# Nanobody designs against threonylcarbamoyl-AMP synthase

Target, threonylcarbamoyl-AMP synthase from Gammaproteobacteria: MSSNLLSASDRARIIALYQSNGVFAYPTEAVWGLGCNPFNRTAVERILALKKRPEDKGLIVVAADLSQLEAHLELTPEIIARITTPQSRSTTWLVPCPESMPSWVRGTHTQLAVRFSNHPLVKLLCESVAGPIISTSANPAGLSEALSEAETRAYFGDGVDCYVRGSLGDDPRPSQIIDSQSGAILRS

Starting nanobody, numbered sequentially along the chain: QVQLQESGGGLVQPGGSLRLSCAASGLTGEIYSMSWYRQAPGKERELVATTIIGVPTPQYADSVKGRFTISRDNAKNTVSLQMNSLKPEDTAVYYCNLVALDDIYLKEYWGQGTQVTVSS

Folding the sequences together gives this model.
Amino acid sequence: MSSNLLSASDRARIIALYQSNGVFAYPTEAVWGLGCNPFNRTAVERILALKKRPEDKGLIVVAADLSQLEAHLELTPEIIARITTPQSRSTTWLVPCPESMPSWVRGTHTQLAVRFSNHPLVKLLCESVAGPIISTSANPAGLSEALSEAETRAYFGDGVDCYVRGSLGDDPRPSQIIDSQSGAILRS
Amino acid sequence: QVQLQESGGGLVQPGGSLRLSCAASGLTGEIYSMSWYRQAPGKERELVATTIIGVPTPQYADSVKGRFTISRDNAKNTVSLQMNSLKPEDTAVYYCNLVALDDIYLKEYWGQGTQVTVSS
Repeated sequence: MSSNLLSASDRARIIALYQSNGVFAYPTEAVWGLGCNPFNRTAVERILALKKRPEDKGLIVVAADLSQLEAHLELTPEIIARITTPQSRSTTWLVPCPESMPSWVRGTHTQLAVRFSNHPLVKLLCESVAGPIISTSANPAGLSEALSEAETRAYFGDGVDCYVRGSLGDDPRPSQIIDSQSGAILRS
Repeated sequence: QVQLQESGGGLVQPGGSLRLSCAASGLTGEIYSMSWYRQAPGKERELVATTIIGVPTPQYADSVKGRFTISRDNAKNTVSLQMNSLKPEDTAVYYCNLVALDDIYLKEYWGQGTQVTVSS
């Protein structure tokens, strides 16, 4: 029996938040995350404030597939082949990006950290908003990542506009991190 | 906080040898590369030698090939530069350079430098 991962009303709510300055929390592969439209400065700054995270560190952007991000990345055939190759686990790629990529997303870096999620709910969220979503662990700096909706609510309360119902993925490990240009595994 | 400590510089006659060492501390993530750069007075800083994770053969500037050897001790997070057949044109401040994962992105770190002087 298939399940309805996201009700029509919840989907409409997430789309409206994405189109405004909204911030939402959602379960990801390993931990709960905070998300918003990465190109909305106000929304990203809300996330950074909630996390007490400096802008210069940069954030991860999650997408359903490369088509949602390719216009914002500096891609070569070799990079495309690498980042579109299926991985056995959750993977974050460091991919070159132009200076036009907002500093509130990339921080001080010349690469963007991107994840093409296979988590069904995360993929559905990206498809529903027709775009990439900020993905960062749902905790203030210095505190443990949230592993449940309840822990996430305890951290952020009304500071987050919506808590998306759902389950974490089956693998509790954080994503591996791979440099797209060299193929070097930086975190496994 | 990541810190790099170079050692092993000094004064040596032409044809002599020195061994530079650089120890990294405070790492929170995987080292992508460890390298040596040098800067002579009035010149731009230049790459001398580098090791990159997953690349078995180190890379060297043409001016030092066959004379310098970079080696890495992953257990101690240390990189060394064995400099043989030294020439006056090797006189420079030598800098250790580290690129490593910091949280979710690569970050570059520099040592304070160690002086190498080749003079008779």

All structures and effects on binding described here were computational predictions, not measurements.

## 1. Ile53Ala/Tyr105Lys

The starting nanobody was the first incumbent, the design to beat. Its CDR2 Ile53 grazed target Ala184 and Ile185. Its CDR3 Tyr105 lay against target Gly58, Leu94, His109, Leu112 and Ala113, hydrogen-bonding to the backbone of Leu59 and Ala113.

The pair was predicted to impair binding severely, and no reliable complex emerged. Replacing a well-surrounded ring with a flexible, charged chain was the likelier cause.

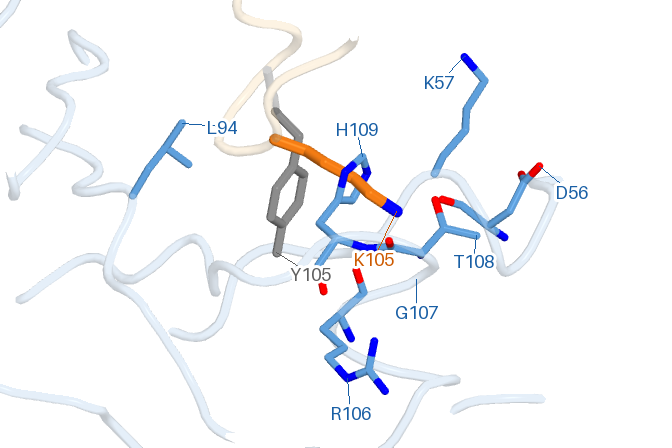
Tyr105Lys laid onto the incumbent's pose near target Lys57, Leu94 and His109, with the old side chain gray, the new one orange and target residues blue. Only one of the repeated predictions is pictured each time, with dashes for its possible hydrogen bonds; a bond that most other predictions lack is treated as absent in the text.

## 2. Tyr32Lys/Ile53Leu/Leu101Met/Tyr105Trp

Besides Ile53 and Tyr105, this design changed CDR1 Tyr32, which rested on target Ala184 and Leu186, and CDR3 Leu101, which met target Ile177 and Leu186.

These mutations were expected to hurt badly, leaving the nanobody's placement uncertain. Tryptophan may have been too large for the tyrosine's pocket, but any of the four could have contributed.

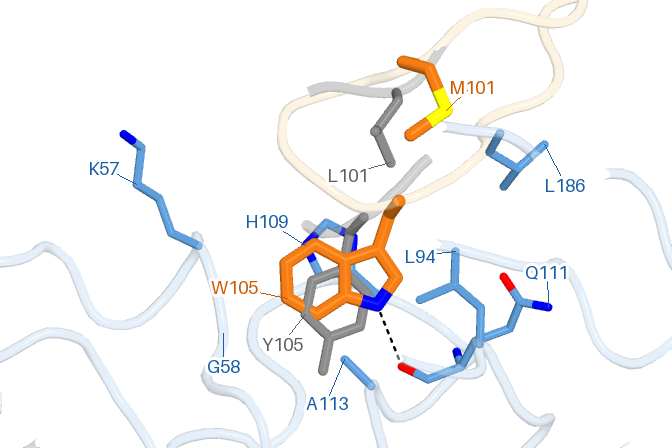
Tyr105Trp and Leu101Met with target Gly58, Leu94, His109 and Leu186.

## 3. Tyr32Glu/Leu101Arg

Both original side chains touched target Leu186, with Tyr32 also reaching target Ala184 and Leu101 target Ile177.

Predicted binding fell sharply, and the complex could not be modelled with confidence. Charges probably suited this nonpolar patch poorly, since it offered little to repay their loss of water.

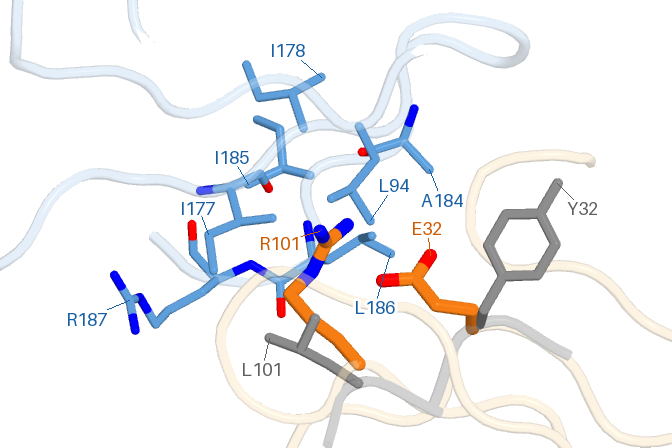
Leu101Arg and Tyr32Glu laid onto the incumbent's pose beside target Ile177, Ala184 and Leu186.

## 4. Tyr32Gly/Val99Lys

Tyr32 covered target Ala184 and Leu186, whereas Val99 in CDR3 had no consistent contact with the target.

The design was predicted to improve binding and became the incumbent. Gly32 only brushed target Leu186, and Lys99 made no lasting contact. Binder Ile52 gained contact with target Ser182, while Tyr105 lost target Leu94. Removing the ring may have let CDR2 settle closer, although an indirect effect of Lys99 could not be excluded.

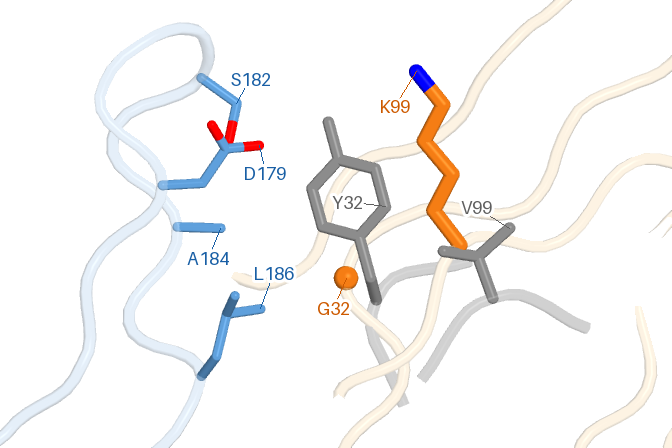
Tyr32Gly and Val99Lys with target Asp179, Ser182, Ala184 and Leu186.

## 5. Glu30Ile/Ile52His/Ile53Arg/Leu106Ile

CDR1 Glu30 and CDR3 Leu106 both leaned on target Leu186. In CDR2, Ile52 met target Ser182, and Ile53 lightly touched target Ala184 and Ile185.

A large improvement in binding was predicted, and all four mutations were carried forward. Ile30 stayed on target Leu186, His52 spanned target Ser182 and Ala184, and binder Arg53 formed a backbone-to-backbone hydrogen bond with target Ile185. Ile106 reached target Leu94 and Asp179 as well as Leu186.

Elsewhere, binder Val55 picked up target Gly183, Leu101 picked up target Arg187, and Tyr105 traded target Gln111 for Leu94. A closer fit of both CDR2 and CDR3 plausibly explained the gain, which could not be assigned to one mutation.

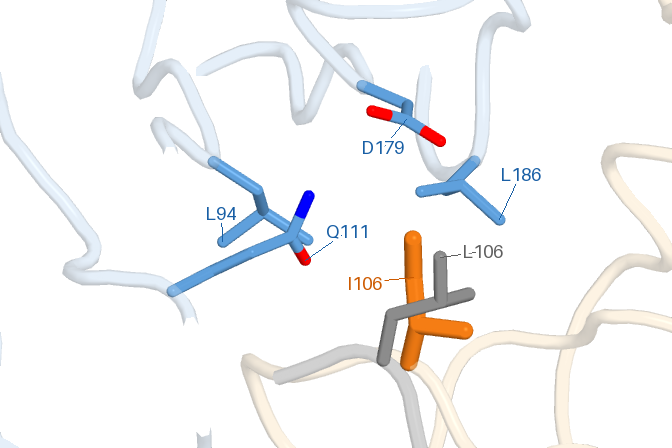
Leu106Ile among target Leu94, Gln111, Asp179 and Leu186.

## 6. Ile30Leu/Tyr105Arg

Ile30 lay on target Leu186, and Tyr105 occupied the pocket around target Gly58, Leu94 and His109.

The combination was expected to hurt greatly and gave no dependable binding geometry. Leucine was a conservative swap, so suspicion fell mainly on arginine, which, like lysine, offered a charge in place of an aromatic ring.

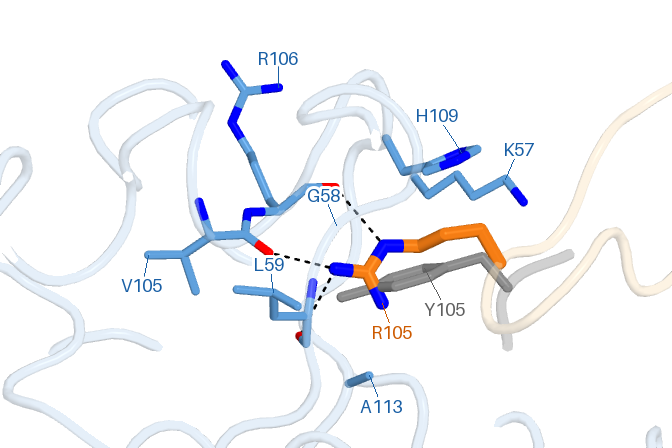
Tyr105Arg near target Lys57, Gly58, Arg106 and His109.

## 7. Val55Met/Tyr105Asn

Val55 in CDR2 sat against target Gly183, while Tyr105 combined ring contacts with hydrogen bonds to the target's backbone.

This pair was predicted to impair binding heavily, with no clear docking position. Asparagine could form hydrogen bonds but was probably too short and polar to fill the pocket. The longer methionine may have added to the loss.

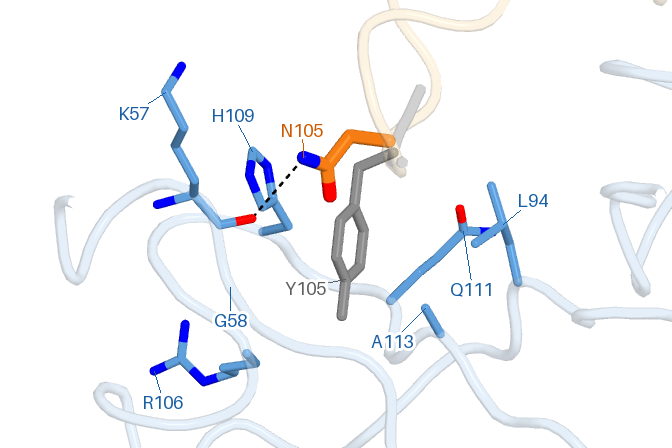
Tyr105Asn with target Gly58, Leu94, His109 and Ala113.

## 8. Ser33Pro/Ile104Val

CDR1 Ser33 skimmed target Ser182 and Ala184, and CDR3 Ile104 nestled against target Leu59 and Ile60.

Binding was expected to suffer greatly, and the modelled arrangement was unreliable. Valine may have underfilled a hydrophobic site, or proline may have distorted the end of CDR1.

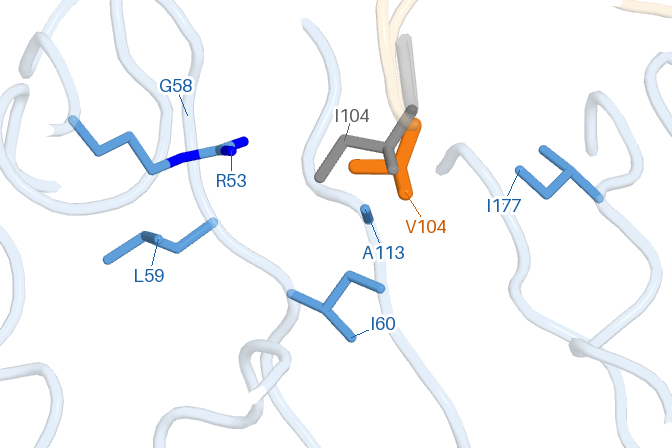
Ile104Val beside target Leu59, Ile60 and Ile177.

## 9. Ser33Pro/Arg53Phe

Ser33 had only slight contact with target Ser182 and Ala184, while binder Arg53 paired its backbone with that of target Ile185.

The prediction was for much weaker binding, without a trustworthy complex. Proline, which restricts the backbone and lacks an amide hydrogen, was a suspect shared with design 8. Phenylalanine could in principle have kept the backbone bond, but may have disturbed CDR2.

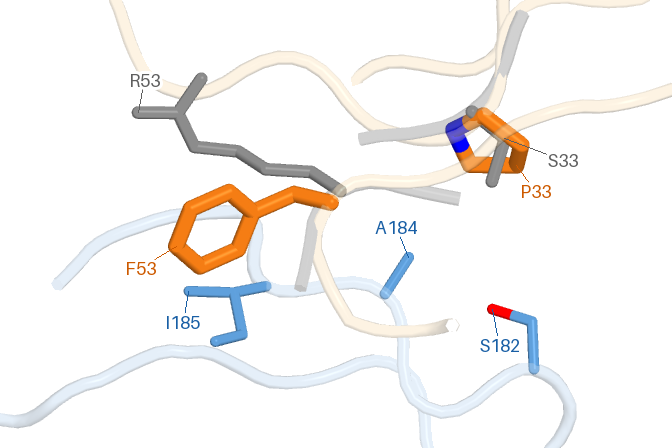
Arg53Phe and Ser33Pro laid onto the incumbent's pose near target Ser182, Ala184 and Ile185.

## 10. His52Phe/Arg53Gly

His52 contacted target Ser182 and Ala184, next to the backbone bond between binder Arg53 and target Ile185.

Together the mutations were expected to hurt severely, and no convincing pose resulted. Glycine may have loosened the loop, while phenylalanine removed histidine's polarity beside the target's serine.

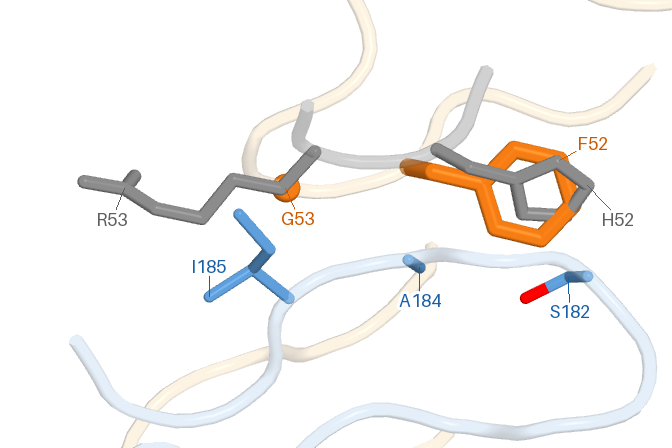
His52Phe and Arg53Gly with target Ser182, Ala184 and Ile185.

## 11. Ile30Glu/Ala100Lys

Ile30 rested on target Leu186, which CDR3 Ala100 touched only faintly.

This design was predicted to improve binding and replaced the incumbent. The restored Glu30 now lay against target Arg187 and hydrogen-bonded to Ser188, the last residue of the target chain, including its backbone. Binder Arg53 gained side-by-side contact with target Ile185, while Lys100 remained marginal. The new polar contacts suggested that glutamate mattered more, though it was not tested alone.

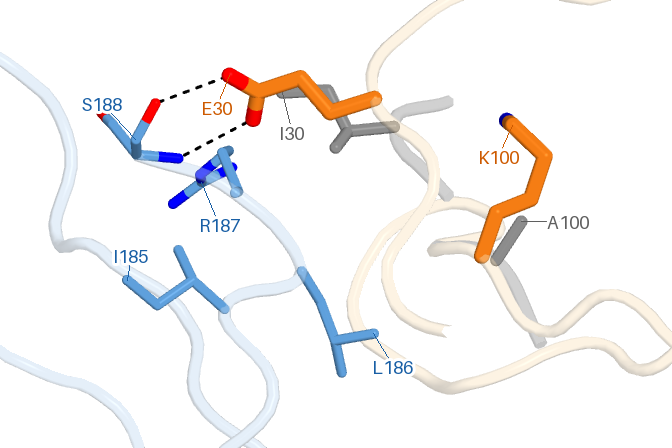
Ile30Glu and Ala100Lys near target Leu186, Arg187 and Ser188.

## 12. Arg53Leu/Ile104Val/Tyr105Met/Ile106Val

Binder Arg53 engaged target Ile185 and hydrogen-bonded to target Ser188. Ile104 met target Leu59, Ile60 and Ile177, Tyr105 filled its pocket, and Ile106 touched target Leu94, Asp179 and Leu186.

A steep loss of binding was predicted, and the interface was left undefined. Shrinking three consecutive CDR3 side chains probably left gaps, so hydrophobicity alone appeared insufficient. Losing arginine's polar group may also have mattered.

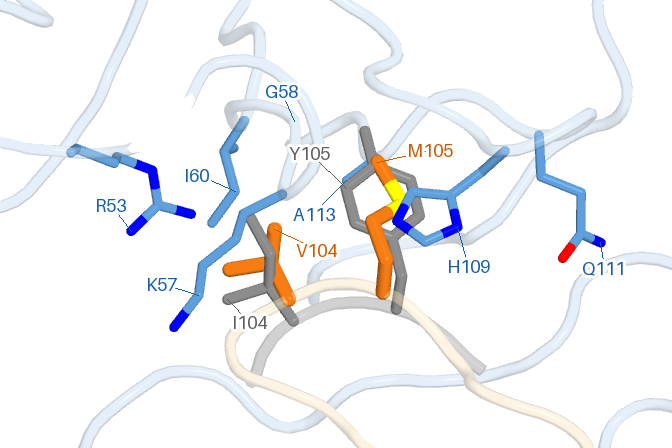
Tyr105Met and Ile104Val with target Gly58, Ile60, His109 and Ala113.

## 13. Gly32Leu/Ile104Leu

Gly32 lay just within reach of target Ala184, Ile185 and Leu186, and Ile104 fitted against target Leu59, Ile60 and Ile177.

The two leucines were expected to hurt substantially, yielding no credible pose. Added bulk at 32 may have crowded the interface, or position 104 may have needed isoleucine's particular branching and length.

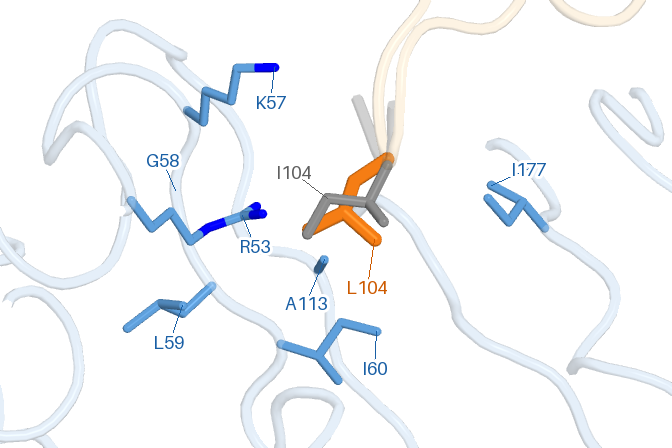
Ile104Leu beside target Leu59, Ile60 and Ile177.

## 14. Gly54Asp/Ile106Phe

CDR2 Gly54 grazed target Ile185, and Ile106 sat among target Leu94, Asp179 and Leu186.

The mutations were predicted to impair binding, and the pose shifted. Phe106 added target Gln111 to its neighbors, and Asp54 brushed target Ser188. Binder Leu47 reached target Ser182, and Tyr105 bonded to the backbone of target Gln111. However, His52 moved from target Ser182 to Ile185, and binder Arg53 lost its hold on Ile185, backbone bond included. Either larger side chain could have displaced CDR2, apparently costing more than the new contacts returned.

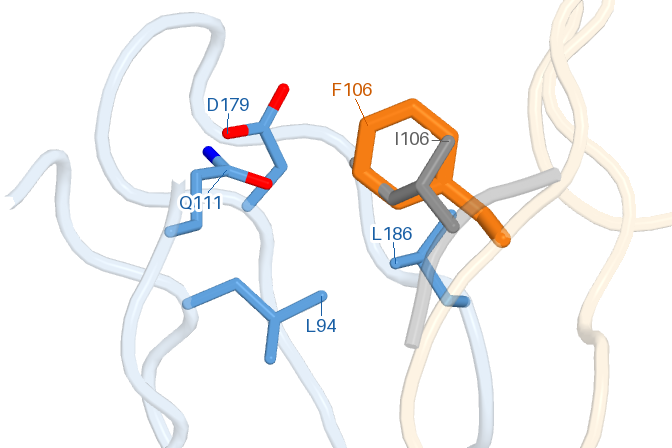
Ile106Phe among target Leu94, Gln111, Asp179 and Leu186.

## 15. Gly32Tyr/Ile106Leu

This design restored two starting residues. Gly32 had only glancing contact with target Ala184 to Leu186, while Ile106 met target Leu94, Asp179 and Leu186.

Predicted binding worsened greatly. Tyr32 covered target Ala184 and Leu186 and hydrogen-bonded to target Asp179 and Ser182, but His52 lost target Ser182 and Ala184. Binder Arg53 gave up its backbone pairing with target Ile185, bonding instead to the backbone of Leu186, and Leu106 kept only target Leu186. Tyrosine seemed to compete with CDR2 for the same surface, although leucine's reduced reach may have been equally important.

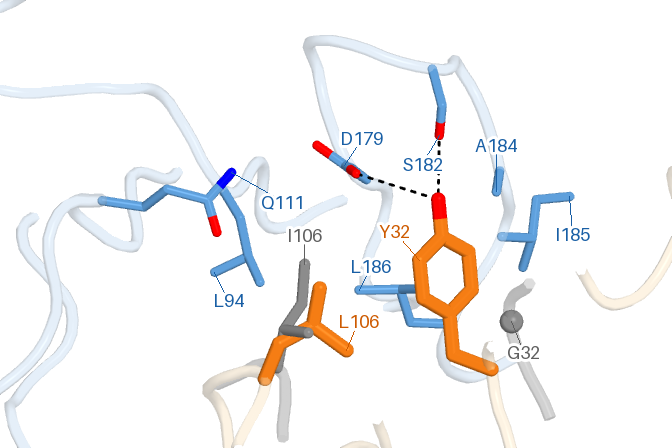
Ile106Leu and Gly32Tyr with target Leu94, Asp179, Ser182, Ala184 and Leu186.

## 16. Lys100Ala/Tyr105Phe

Lys100 scarcely reached target Leu186. Tyr105 lay in its pocket, hydrogen-bonded to the backbone of target Leu59 and Ala113.

The pair was expected to help and became the incumbent. Phe105 lost those bonds but kept target Gly58, Leu94, His109, Leu112 and Ala113, and added target Lys57. Ala100 stayed peripheral, and binder Arg53 lost its bond to target Ser188. The six-membered ring therefore seemed more important than its hydroxyl, although the contacts did not fully explain the gain or separate the two mutations.

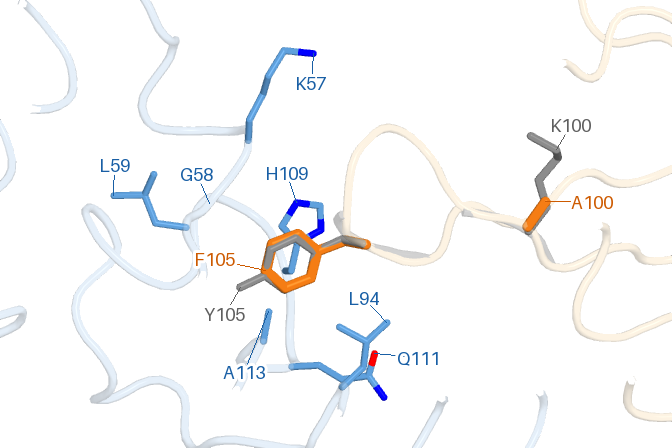
Tyr105Phe and Lys100Ala with target Lys57, Gly58, Leu94, His109 and Ala113.

## 17. Asp103Asn/Ile106Thr

CDR3 Asp103 formed a salt bridge with the target's own Arg53, and Ile106 contacted target Leu94, Asp179 and Leu186.

These mutations were predicted to impair binding markedly. Asn103 retained only a hydrogen bond to target Arg53, and Thr106 touched only target Leu186. Phe105 gained target Gln111, evidently too little to offset the lost charge pairing and nonpolar contact.

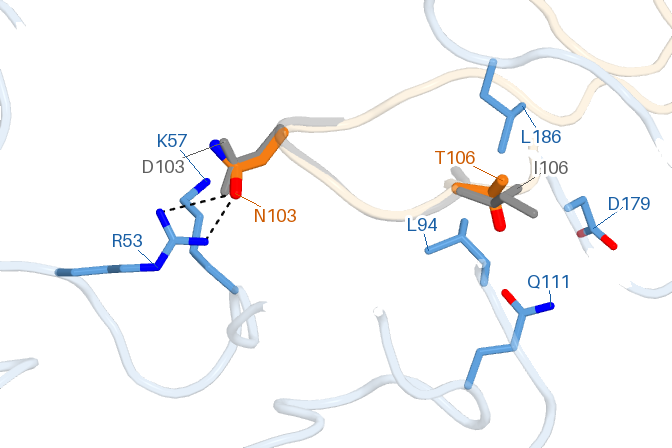
Ile106Thr and Asp103Asn near target Arg53, Leu94, Asp179 and Leu186.

## What the predictions favored

The best design overall was design 16: QVQLQESGGGLVQPGGSLRLSCAASGLTGEIGSMSWYRQAPGKERELVATTHRGVPTPQYADSVKGRFTISRDNAKNTVSLQMNSLKPEDTAVYYCNLKALDDIFIKEYWGQGTQVTVSS

It carried Tyr32Gly/Ile52His/Ile53Arg/Val99Lys/Tyr105Phe/Leu106Ile, had a confidently modelled interface, and was predicted to bind far better than the starting nanobody.

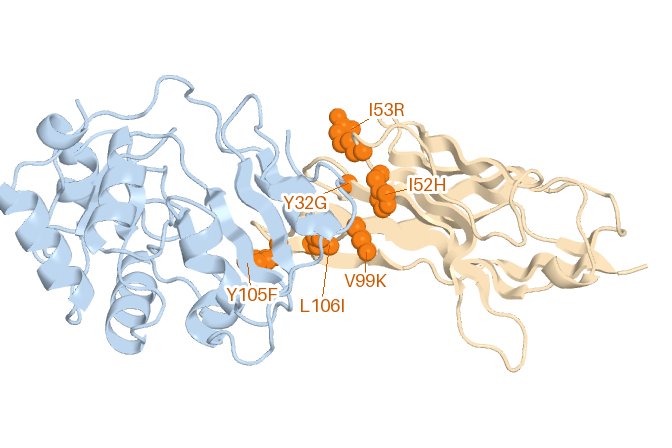
The whole final complex, with the target pale blue, the nanobody pale orange and side chains that differ from the start as orange spheres.

Because mutations always came in groups, the preferences at single positions remained inferences. The predictions favored a closely fitted CDR3, with Leu101 against target Ile177, Leu186 and Arg187, and an acidic Asp103 facing target Arg53. They favored isoleucine at 104, against target Leu59, Ile60 and Ile177, and at 106, against target Leu94, Asp179 and Leu186. Between these, the pocket around target Gly58, Leu94 and His109 suited phenylalanine or tyrosine at 105.

Along the target's C-terminal stretch, the predictions favored His52 on target Ser182 and Ala184, binder Arg53 paired with the backbone of target Ile185, and Val55 on target Gly183. Glycine at 32 appeared to leave room for that arrangement, and Glu30 supplied hydrogen bonds to target Ser188. Position 100 tolerated alanine or lysine.

The predictions argued against charged, small, flexible or oversized side chains at 105, departures from isoleucine at 104 or 106, a charge at 101 and loss of the charge at 103. They also disfavored proline at 33, bulk at 32, and new contacts gained at the expense of CDR2's backbone bond to target Ile185.